The target is a homogentisate 1,2-dioxygenase from Alphaproteobacteria, or possibly one domain of it: MRWAVHSSESVMTLIRRAATALLLSLAASATCRAAEPSGCDKFKWDIARERAALTAADRQNLESGAEIAALPATGVLLTLRPLADARLPATPERAPKDGSFAGFTRTTTAPKPGIYTVSLSAAAWIDVMQDGKTLKPVAFSGATDCDGIRKTVKYELGAQPFVLQISGAPEAAISVAILPAE

The starting binder is a 65-residue minibinder: MSPLEREILDLEMELDHMSDNIAPDQAKNGDDNSPAARRQRAEARRKMARVYRLFQRLKAIRAAQ

The two are predicted to dock like this:
Amino acid sequence: MRWAVHSSESVMTLIRRAATALLLSLAASATCRAAEPSGCDKFKWDIARERAALTAADRQNLESGAEIAALPATGVLLTLRPLADARLPATPERAPKDGSFAGFTRTTTAPKPGIYTVSLSAAAWIDVMQDGKTLKPVAFSGATDCDGIRKTVKYELGAQPFVLQISGAPEAAISVAILPAE
Amino acid sequence: MSPLEREILDLEMELDHMSDNIAPDQAKNGDDNSPAARRQRAEARRKMARVYRLFQRLKAIRAAQ
């Protein structure tokens, strides 16, 4: 009987279990007591600030295409559009699935240079651009079973305005938090 | 960041993206044996195997330091 292999969920679960186990092994190379992590413990770094910002009642509402002086220190609830209507400023580095949502926001002032976490409440692809160049992430962590946060990515921001672009989202809104990494 | 660490990071993000883009209705409908679904699963398996090999290489390098 092929019960364990017959569920389409088994391939998706296996991918996530393998990726999660690999990430935690790298992050926890000095620790010897590894039970399989679950939920919020799968993240490679402390995500309490990010999770709080993503679930806060005082998140700022933004529409896709918004130009703002700087992203708030609190979370943002970004309204997205169907991909065909999103008019993204750059081609996403990963192709979004059909029927997904996308959007963006940009700042008009430069942030303090440094490393920032960009965190999302749901599955989506993140692109961050400065001076017309898509930045390469410097770290990544994600989990599918931690309430309020799906992934967090670290970027090194320079002293220029930036664009945050989100694509491949399952719904027409997503919470985003951009915080200085500690 | 070393080139090996960069490759691992890029693959981790690629795998996370792939897992989010396998259609949920395929999972609800049971076995999906279409050629496209088989290709997606095979590609995911190849990438997982590569991530595993690269991680083992990185782990060995760090243990020797």

The binder's first helix lies across a site built from strands and loops. Target Trp125, Pro137, Val138, Phe140 and Val153 offer a nonpolar surface, while target Lys44, Arg94, Lys97, Lys136, Arg150 and Lys151 supply positive charges. All structures and outcomes here come from computation, with no experiment behind them.

Each trial edits the best binder so far, called the template, and is compared with it. Target residues are marked as such; all others are the binder's.

## Trial 1: positions 5 and 17

In p.Glu5Asp + p.His17Tyr, the old Glu5 has no steady contact, while His17 rests against target Arg94 and Trp125 and hydrogen-bonds to the backbone of target Ala95. Predicted affinity increases, and this variant becomes the template. The pose shifts, but Asp5 stays free and Tyr17 keeps the same partners. The larger ring may cover them better, though the two edits cannot be separated.

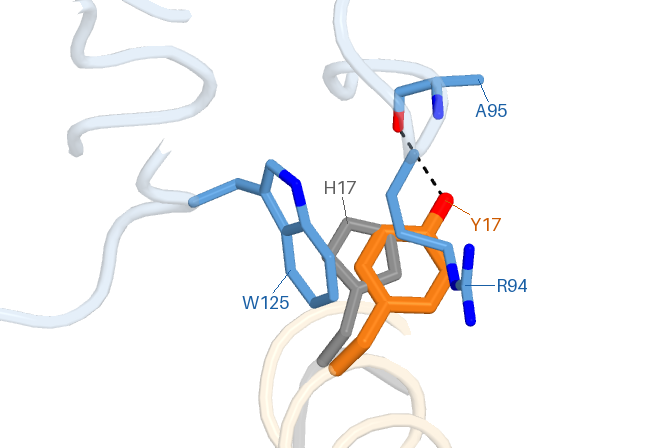
The p.His17Tyr edit near target Arg94, Ala95 and Trp125, with the old side chain gray, the new one orange and target residues blue. Throughout, dashed lines are the polar contacts of just the one model drawn; the text follows the consensus of the predictions, so the two can differ.

## Trial 2: positions 9, 13, 17 and 20

The edits are p.Leu9Trp + p.Met13Leu + p.Tyr17Leu + p.Asp20Trp. Leu9 lies along target residues 137–140, Met13 touches target Trp125, Pro137, Phe140 and Val153, Tyr17 meets target Arg94 and Trp125, and Asp20 forms a salt bridge with target Arg150. The predicted effect is strongly negative. No reliable pose emerges; two bulky tryptophans and a lost charge pair are plausible causes.

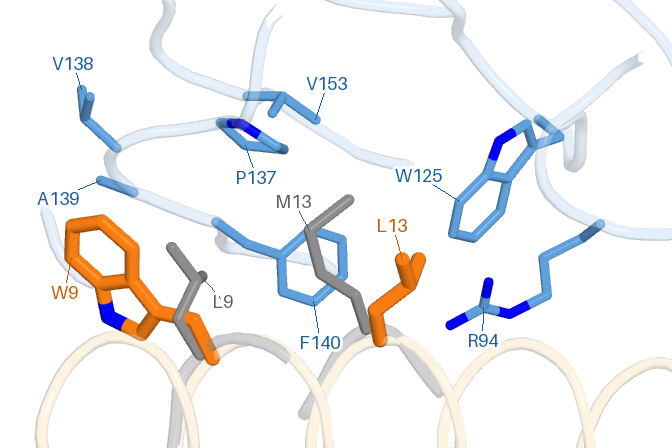
The p.Leu9Trp and p.Met13Leu edits near target Trp125, Pro137 and Phe140, overlaid on the template's pose.

## Trial 3: positions 9, 12, 14 and 16

With p.Leu9Asp + p.Glu12Asp + p.Glu14His + p.Asp16Pro, the nonpolar Leu9 changes along with three salt-bridging residues: Glu12 pairs with target Lys44, Glu14 with target Arg94, and Asp16 with target Arg150 and Lys151. This set is predicted to weaken binding greatly. The binder cannot be placed with confidence. Proline probably disrupts the helix, and aspartate is ill suited to a nonpolar patch.

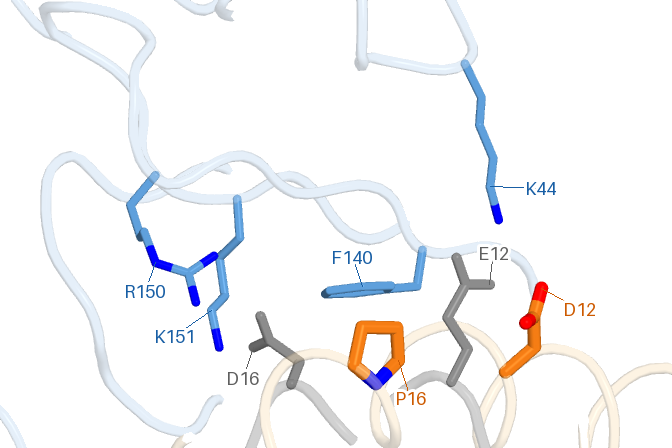
The p.Asp16Pro and p.Glu12Asp edits near target Lys44, Phe140, Arg150 and Lys151, overlaid on the template's pose.

## Trial 4: positions 6 and 14

Here the edits are p.Arg6Gln + p.Glu14Asp. Arg6 leans on target Lys136 and hydrogen-bonds to the backbone of target Pro137; Glu14 pairs with target Arg94. Predicted affinity decreases. Both new residues keep those interactions in a shifted pose, so the contacts do not explain the loss.

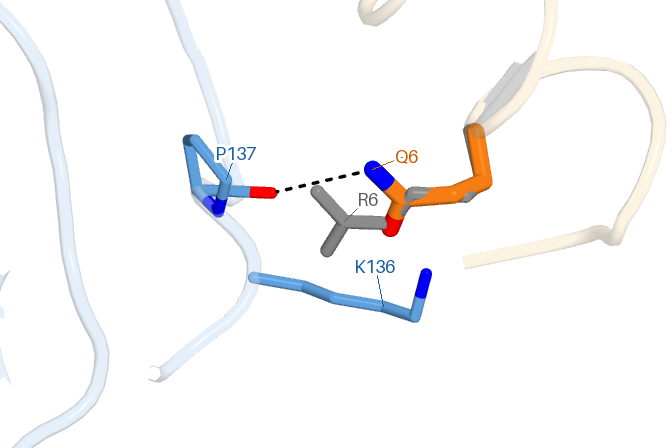
The p.Arg6Gln edit near target Lys136 and Pro137, with the template overlaid on the new pose.

## Trial 5: positions 6, 12, 13 and 16

In p.Arg6Glu + p.Glu12Ala + p.Met13Gln + p.Asp16Glu, the old Arg6 touches target Lys136 and Pro137. The other three all touch target Phe140, with Glu12 and Asp16 also forming salt bridges. The combination is predicted to impair binding severely and yields no trustworthy pose. Alanine cannot pair with target Lys44, and polar glutamine may fit poorly among Met13's nonpolar neighbors.

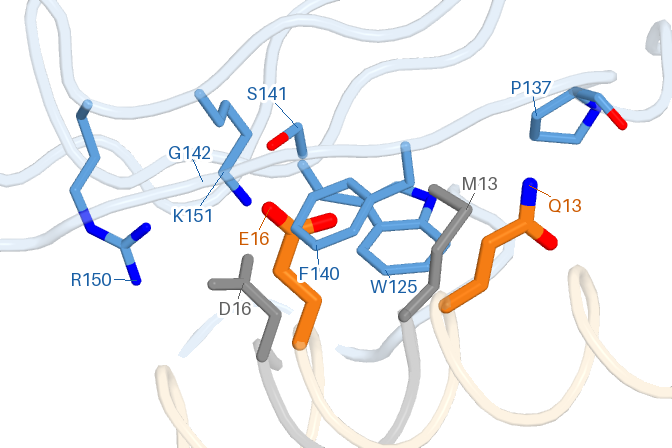
The p.Met13Gln and p.Asp16Glu edits near target Trp125, Phe140, Arg150 and Lys151, overlaid on the template's pose.

## Trial 6: positions 14 and 48

The pair p.Glu14Asp + p.Met48Tyr alters the partner of target Arg94 and a second-helix residue with no steady contact in the template. Predicted affinity is essentially unchanged, and the template stays. The pose shifts, Asp14 keeps the salt bridge, and Tyr48 reaches target Ala34. That added contact either matters little or is offset elsewhere.

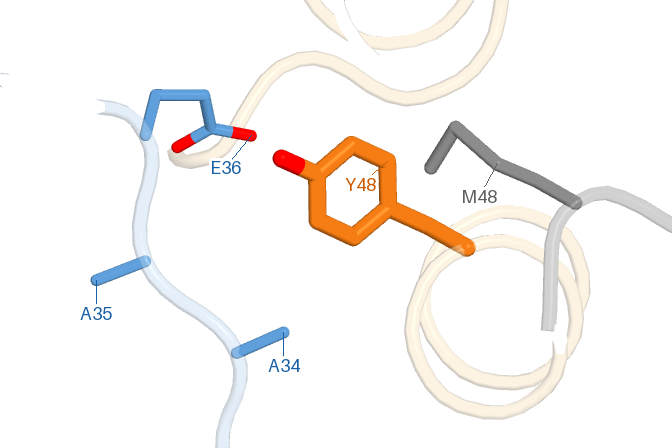
The p.Met48Tyr edit near target Ala34, Ala35 and Glu36.

## Trial 7: positions 6 and 12

Before p.Arg6Tyr + p.Glu12Gln, Arg6 hydrogen-bonds to the backbone of target Pro137 and Glu12 pairs with target Lys44. The predicted effect is negative. Tyr6 and Gln12 still touch target Lys136 and Phe140, respectively, but both polar links disappear. Their loss seems to outweigh gains in the shifted pose, including a salt bridge from Asp10 to target Arg94.

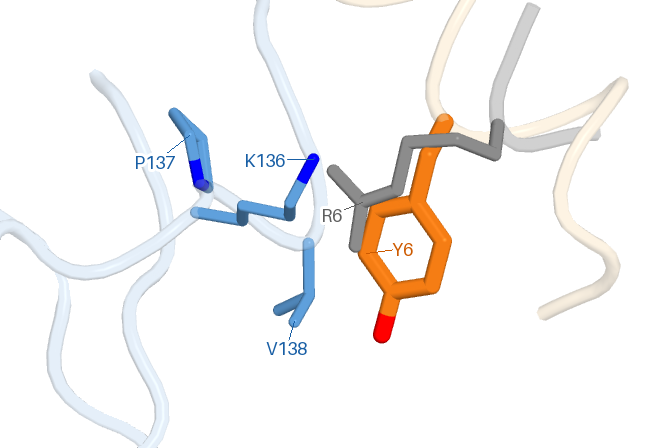
The p.Arg6Tyr edit near target Lys136, Pro137 and Val138.

## Trial 8: positions 6, 9, 20 and 21

The edits are p.Arg6Tyr + p.Leu9Arg + p.Asp20Arg + p.Asn21Tyr. Arg6 and Leu9 cover target residues 136–140, Asp20 pairs with target Arg150, and Asn21 grazes target Lys97. Predicted affinity decreases sharply, with no dependable pose. Arg20 would likely repel target Arg150, while Arg9 would bring charge onto a nonpolar surface.

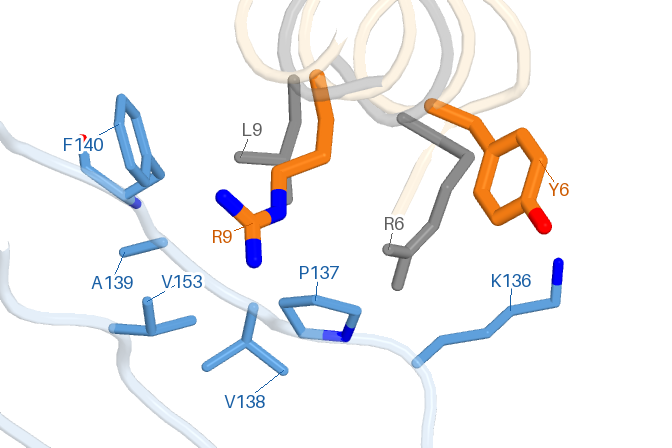
The p.Leu9Arg and p.Arg6Tyr edits near target Lys136, Pro137 and Phe140, overlaid on the template's pose.

## Trial 9: positions 9 and 14

In p.Leu9Glu + p.Glu14Trp, the old residues contact target residues 137–140 and target Arg94, respectively. The pair is predicted to weaken binding substantially, and the binder's placement becomes uncertain. Although the site is rich in positive charge, an acid probably cannot replace leucine's packing. Tryptophan also forfeits a salt bridge.

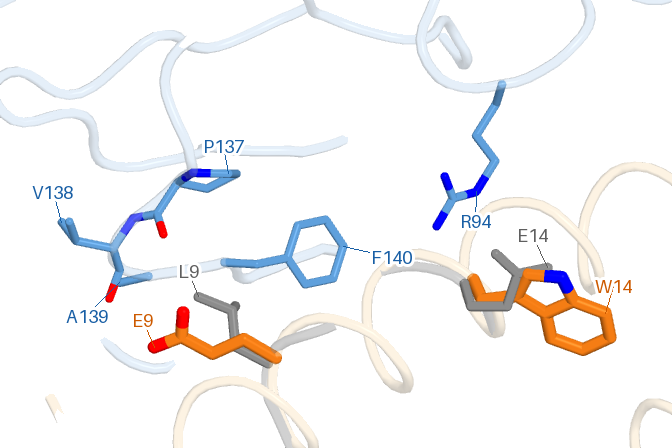
The p.Leu9Glu and p.Glu14Trp edits near target Arg94, Pro137 and Phe140, overlaid on the template's pose.

## Trial 10: positions 6, 14, 16 and 17

The set p.Arg6Pro + p.Glu14Trp + p.Asp16Glu + p.Tyr17Phe replaces two residues that hydrogen-bond to target backbone, Arg6 and Tyr17, and two acids that pair with target Arg94, Arg150 and Lys151. The predicted effect is large and negative. In a different pose, Pro6 loses steady contact, Trp14 touches target Arg94 without a salt bridge, and Phe17 keeps its packing but no hydrogen bond. Glu16 retains its bridges yet approaches the like charge of target Glu36. Several of these changes probably contribute.

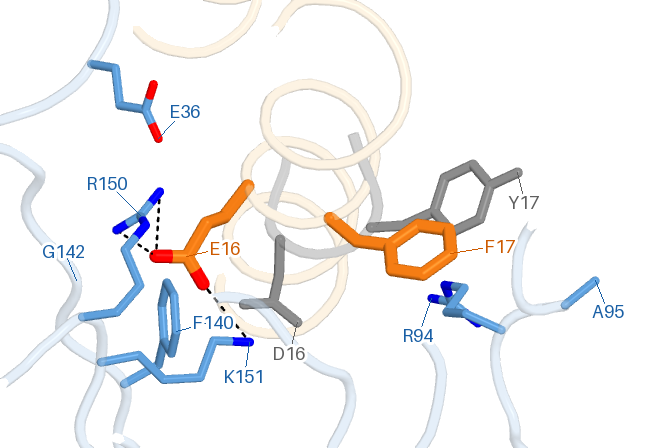
The p.Asp16Glu and p.Tyr17Phe edits near target Glu36, Arg94, Arg150 and Lys151, with the template overlaid on the new pose.

## Trial 11: positions 6, 14, 16 and 17

The same residues, linked to target Pro137, Arg94, Arg150, Lys151 and Ala95, now receive p.Arg6Gln + p.Glu14Tyr + p.Asp16Glu + p.Tyr17Asp. These edits are predicted to impair binding. The pose shifts and Glu16 keeps its salt bridges, but the bridge at 14 and both backbone hydrogen bonds vanish. Asp17 still touches target Arg94 and Trp125, presumably covering less than a ring does.

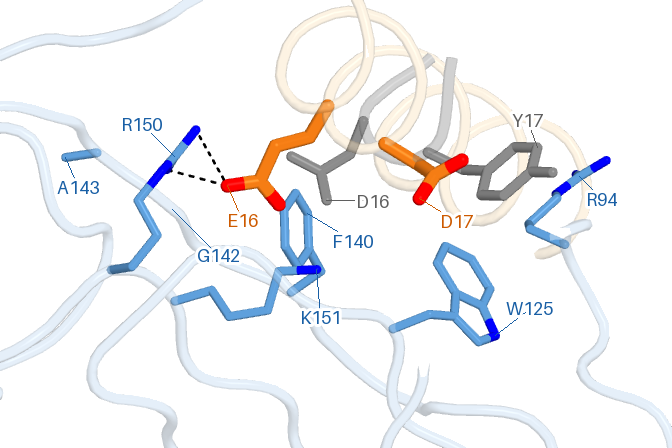
The p.Asp16Glu and p.Tyr17Asp edits near target Arg94, Trp125, Arg150 and Lys151.

## Trial 12: positions 9, 12, 14 and 21

The edits are p.Leu9Phe + p.Glu12Tyr + p.Glu14Lys + p.Asn21Ser. Leu9 and Glu12 share target Phe140, Glu12 and Glu14 pair with target Lys44 and Arg94, and Asn21 brushes target Lys97. Predicted affinity decreases steeply. No credible pose remains, perhaps because two salt bridges go and Lys14 would face a like charge.

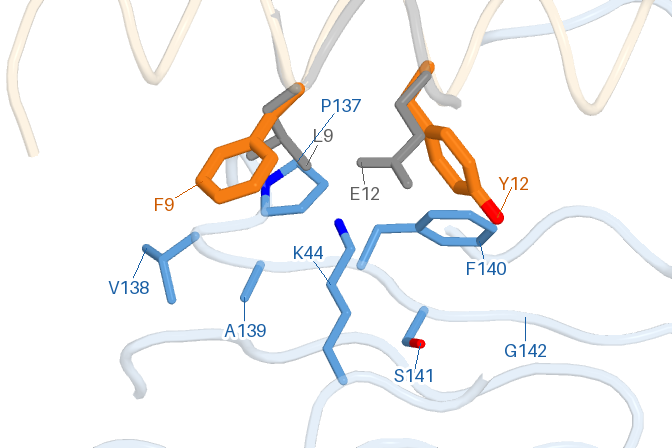
The p.Leu9Phe and p.Glu12Tyr edits near target Lys44, Pro137 and Phe140, overlaid on the template's pose.

## Trial 13: positions 6, 9, 17 and 20

With p.Arg6Pro + p.Leu9Phe + p.Tyr17Gln + p.Asp20Trp, the changes span contacts from target Pro137 (Arg6 and Leu9) through target Trp125 (Tyr17) to target Arg150 (Asp20). The variant is predicted to weaken binding greatly, and its pose is unresolved. Proline may distort the helix, and tryptophan cannot replace the charge at 20.

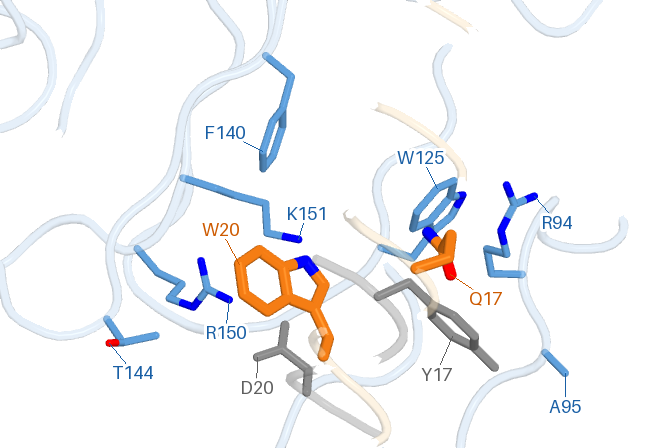
The p.Asp20Trp and p.Tyr17Gln edits near target Arg94, Trp125 and Arg150, overlaid on the template's pose.

## Trial 14: positions 6, 14, 19 and 21

In p.Arg6Gln + p.Glu14Asp + p.Ser19Gly + p.Asn21Gly, the first two edits repeat trial 4, beside target Pro137 and Arg94. Ser19 and Asn21 only skim target Arg150 and Lys97. The predicted effect is strongly negative. Gln6 and Asp14 keep their polar links, but the pose differs and Gly19 has no steady contact. Since the loss exceeds that of trial 4, the glycines are implicated, possibly through loosening the helix.

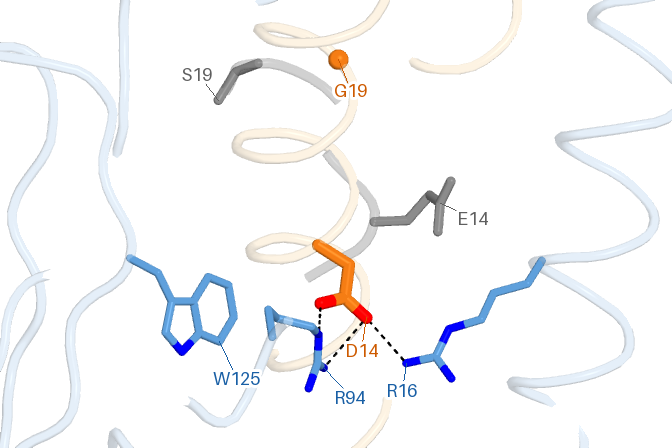
The p.Glu14Asp and p.Ser19Gly edits near target Arg16, Arg94 and Trp125, with the template overlaid on the new pose.

## Trial 15: positions 6, 10, 24 and 28

The edits are p.Arg6Gln + p.Asp10Glu + p.Pro24Ala + p.Lys28Glu. Of the old residues, only Arg6 has steady contacts, with target Lys136 and Pro137. Together the edits are predicted to strengthen binding, and this variant becomes the template. Gln6 keeps its contacts, Glu10 forms a salt bridge with target Lys136, Ala24 grazes target Lys97, and Glu28 stays free. As the pose shifts, Glu14, Tyr17 and Asn21 gain packing against target Arg94, Ala124 and Lys97, respectively. Glutamate's longer reach and the reduced positive charge may help, but no edit is isolated.

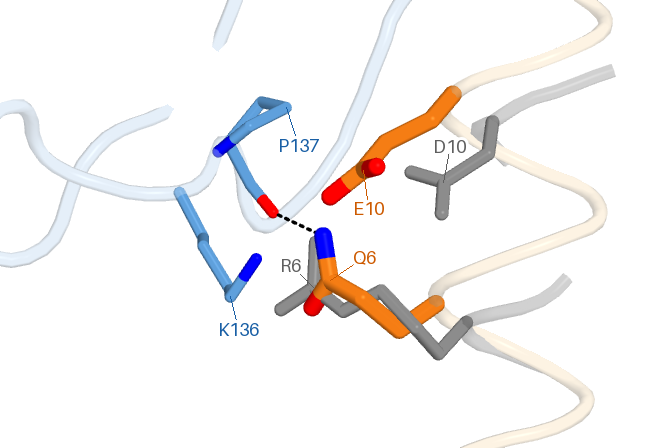
The p.Arg6Gln and p.Asp10Glu edits near target Lys136 and Pro137.

## Trial 16: positions 9, 10, 17 and 20

In p.Leu9Ile + p.Glu10Gln + p.Tyr17Met + p.Asp20Tyr, the old Leu9 and Tyr17 rest on target residues 137–140 and target Arg94, Ala124 and Trp125, respectively. Glu10 and Asp20 pair with target Lys136 and Arg150. The set is predicted to impair binding heavily. In a different pose, Ile9 loses steady contact and Met17 moves to target Phe140. Gln10 and Tyr20 hydrogen-bond to target Pro137 and Arg150, and Tyr20 gains packing, but this apparently cannot replace the lost contacts and salt bridges.

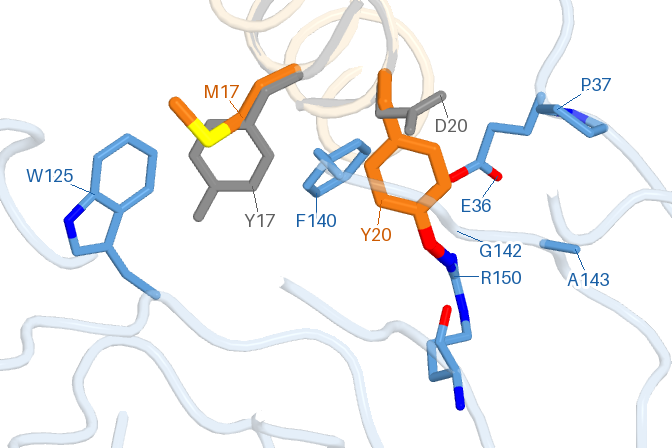
The p.Asp20Tyr and p.Tyr17Met edits near target Trp125, Phe140 and Arg150, with the template overlaid on the new pose.

## The final design and the target's preferences

The best design overall comes from trial 15: MSPLDQEILELEMELDYMSDNIAADQAENGDDNSPAARRQRAEARRKMARVYRLFQRLKAIRAAQ

It carries p.Glu5Asp + p.Arg6Gln + p.Asp10Glu + p.His17Tyr + p.Pro24Ala + p.Lys28Glu. Its predicted affinity is far above the starting binder's, and its interface is modelled with confidence.

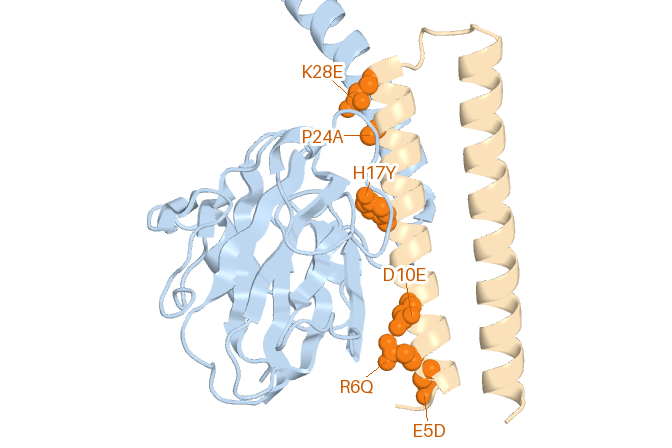
The whole final complex, with the target pale blue, the binder pale orange and side chains that differ from the start as orange spheres.

The predictions favor one intact helix with a nonpolar center and acidic flanks. Leu9 and Met13 cover the surface around target Pro137 and Phe140, and Tyr17 lies against target Arg94, Ala124 and Trp125. Glu10, Glu12, Glu14, Asp16 and Asp20 pair with target Lys136, Lys44, Arg94, Arg150 and Lys151. At position 6, arginine or glutamine can hydrogen-bond to the backbone of target Pro137.

The predictions disfavor replacing Leu9 or Met13, removing or reversing the interface's negative charges, adding bulk at 20, and putting proline or glycine into this helix. Because every trial combines edits, these preferences are inferred from patterns across variants.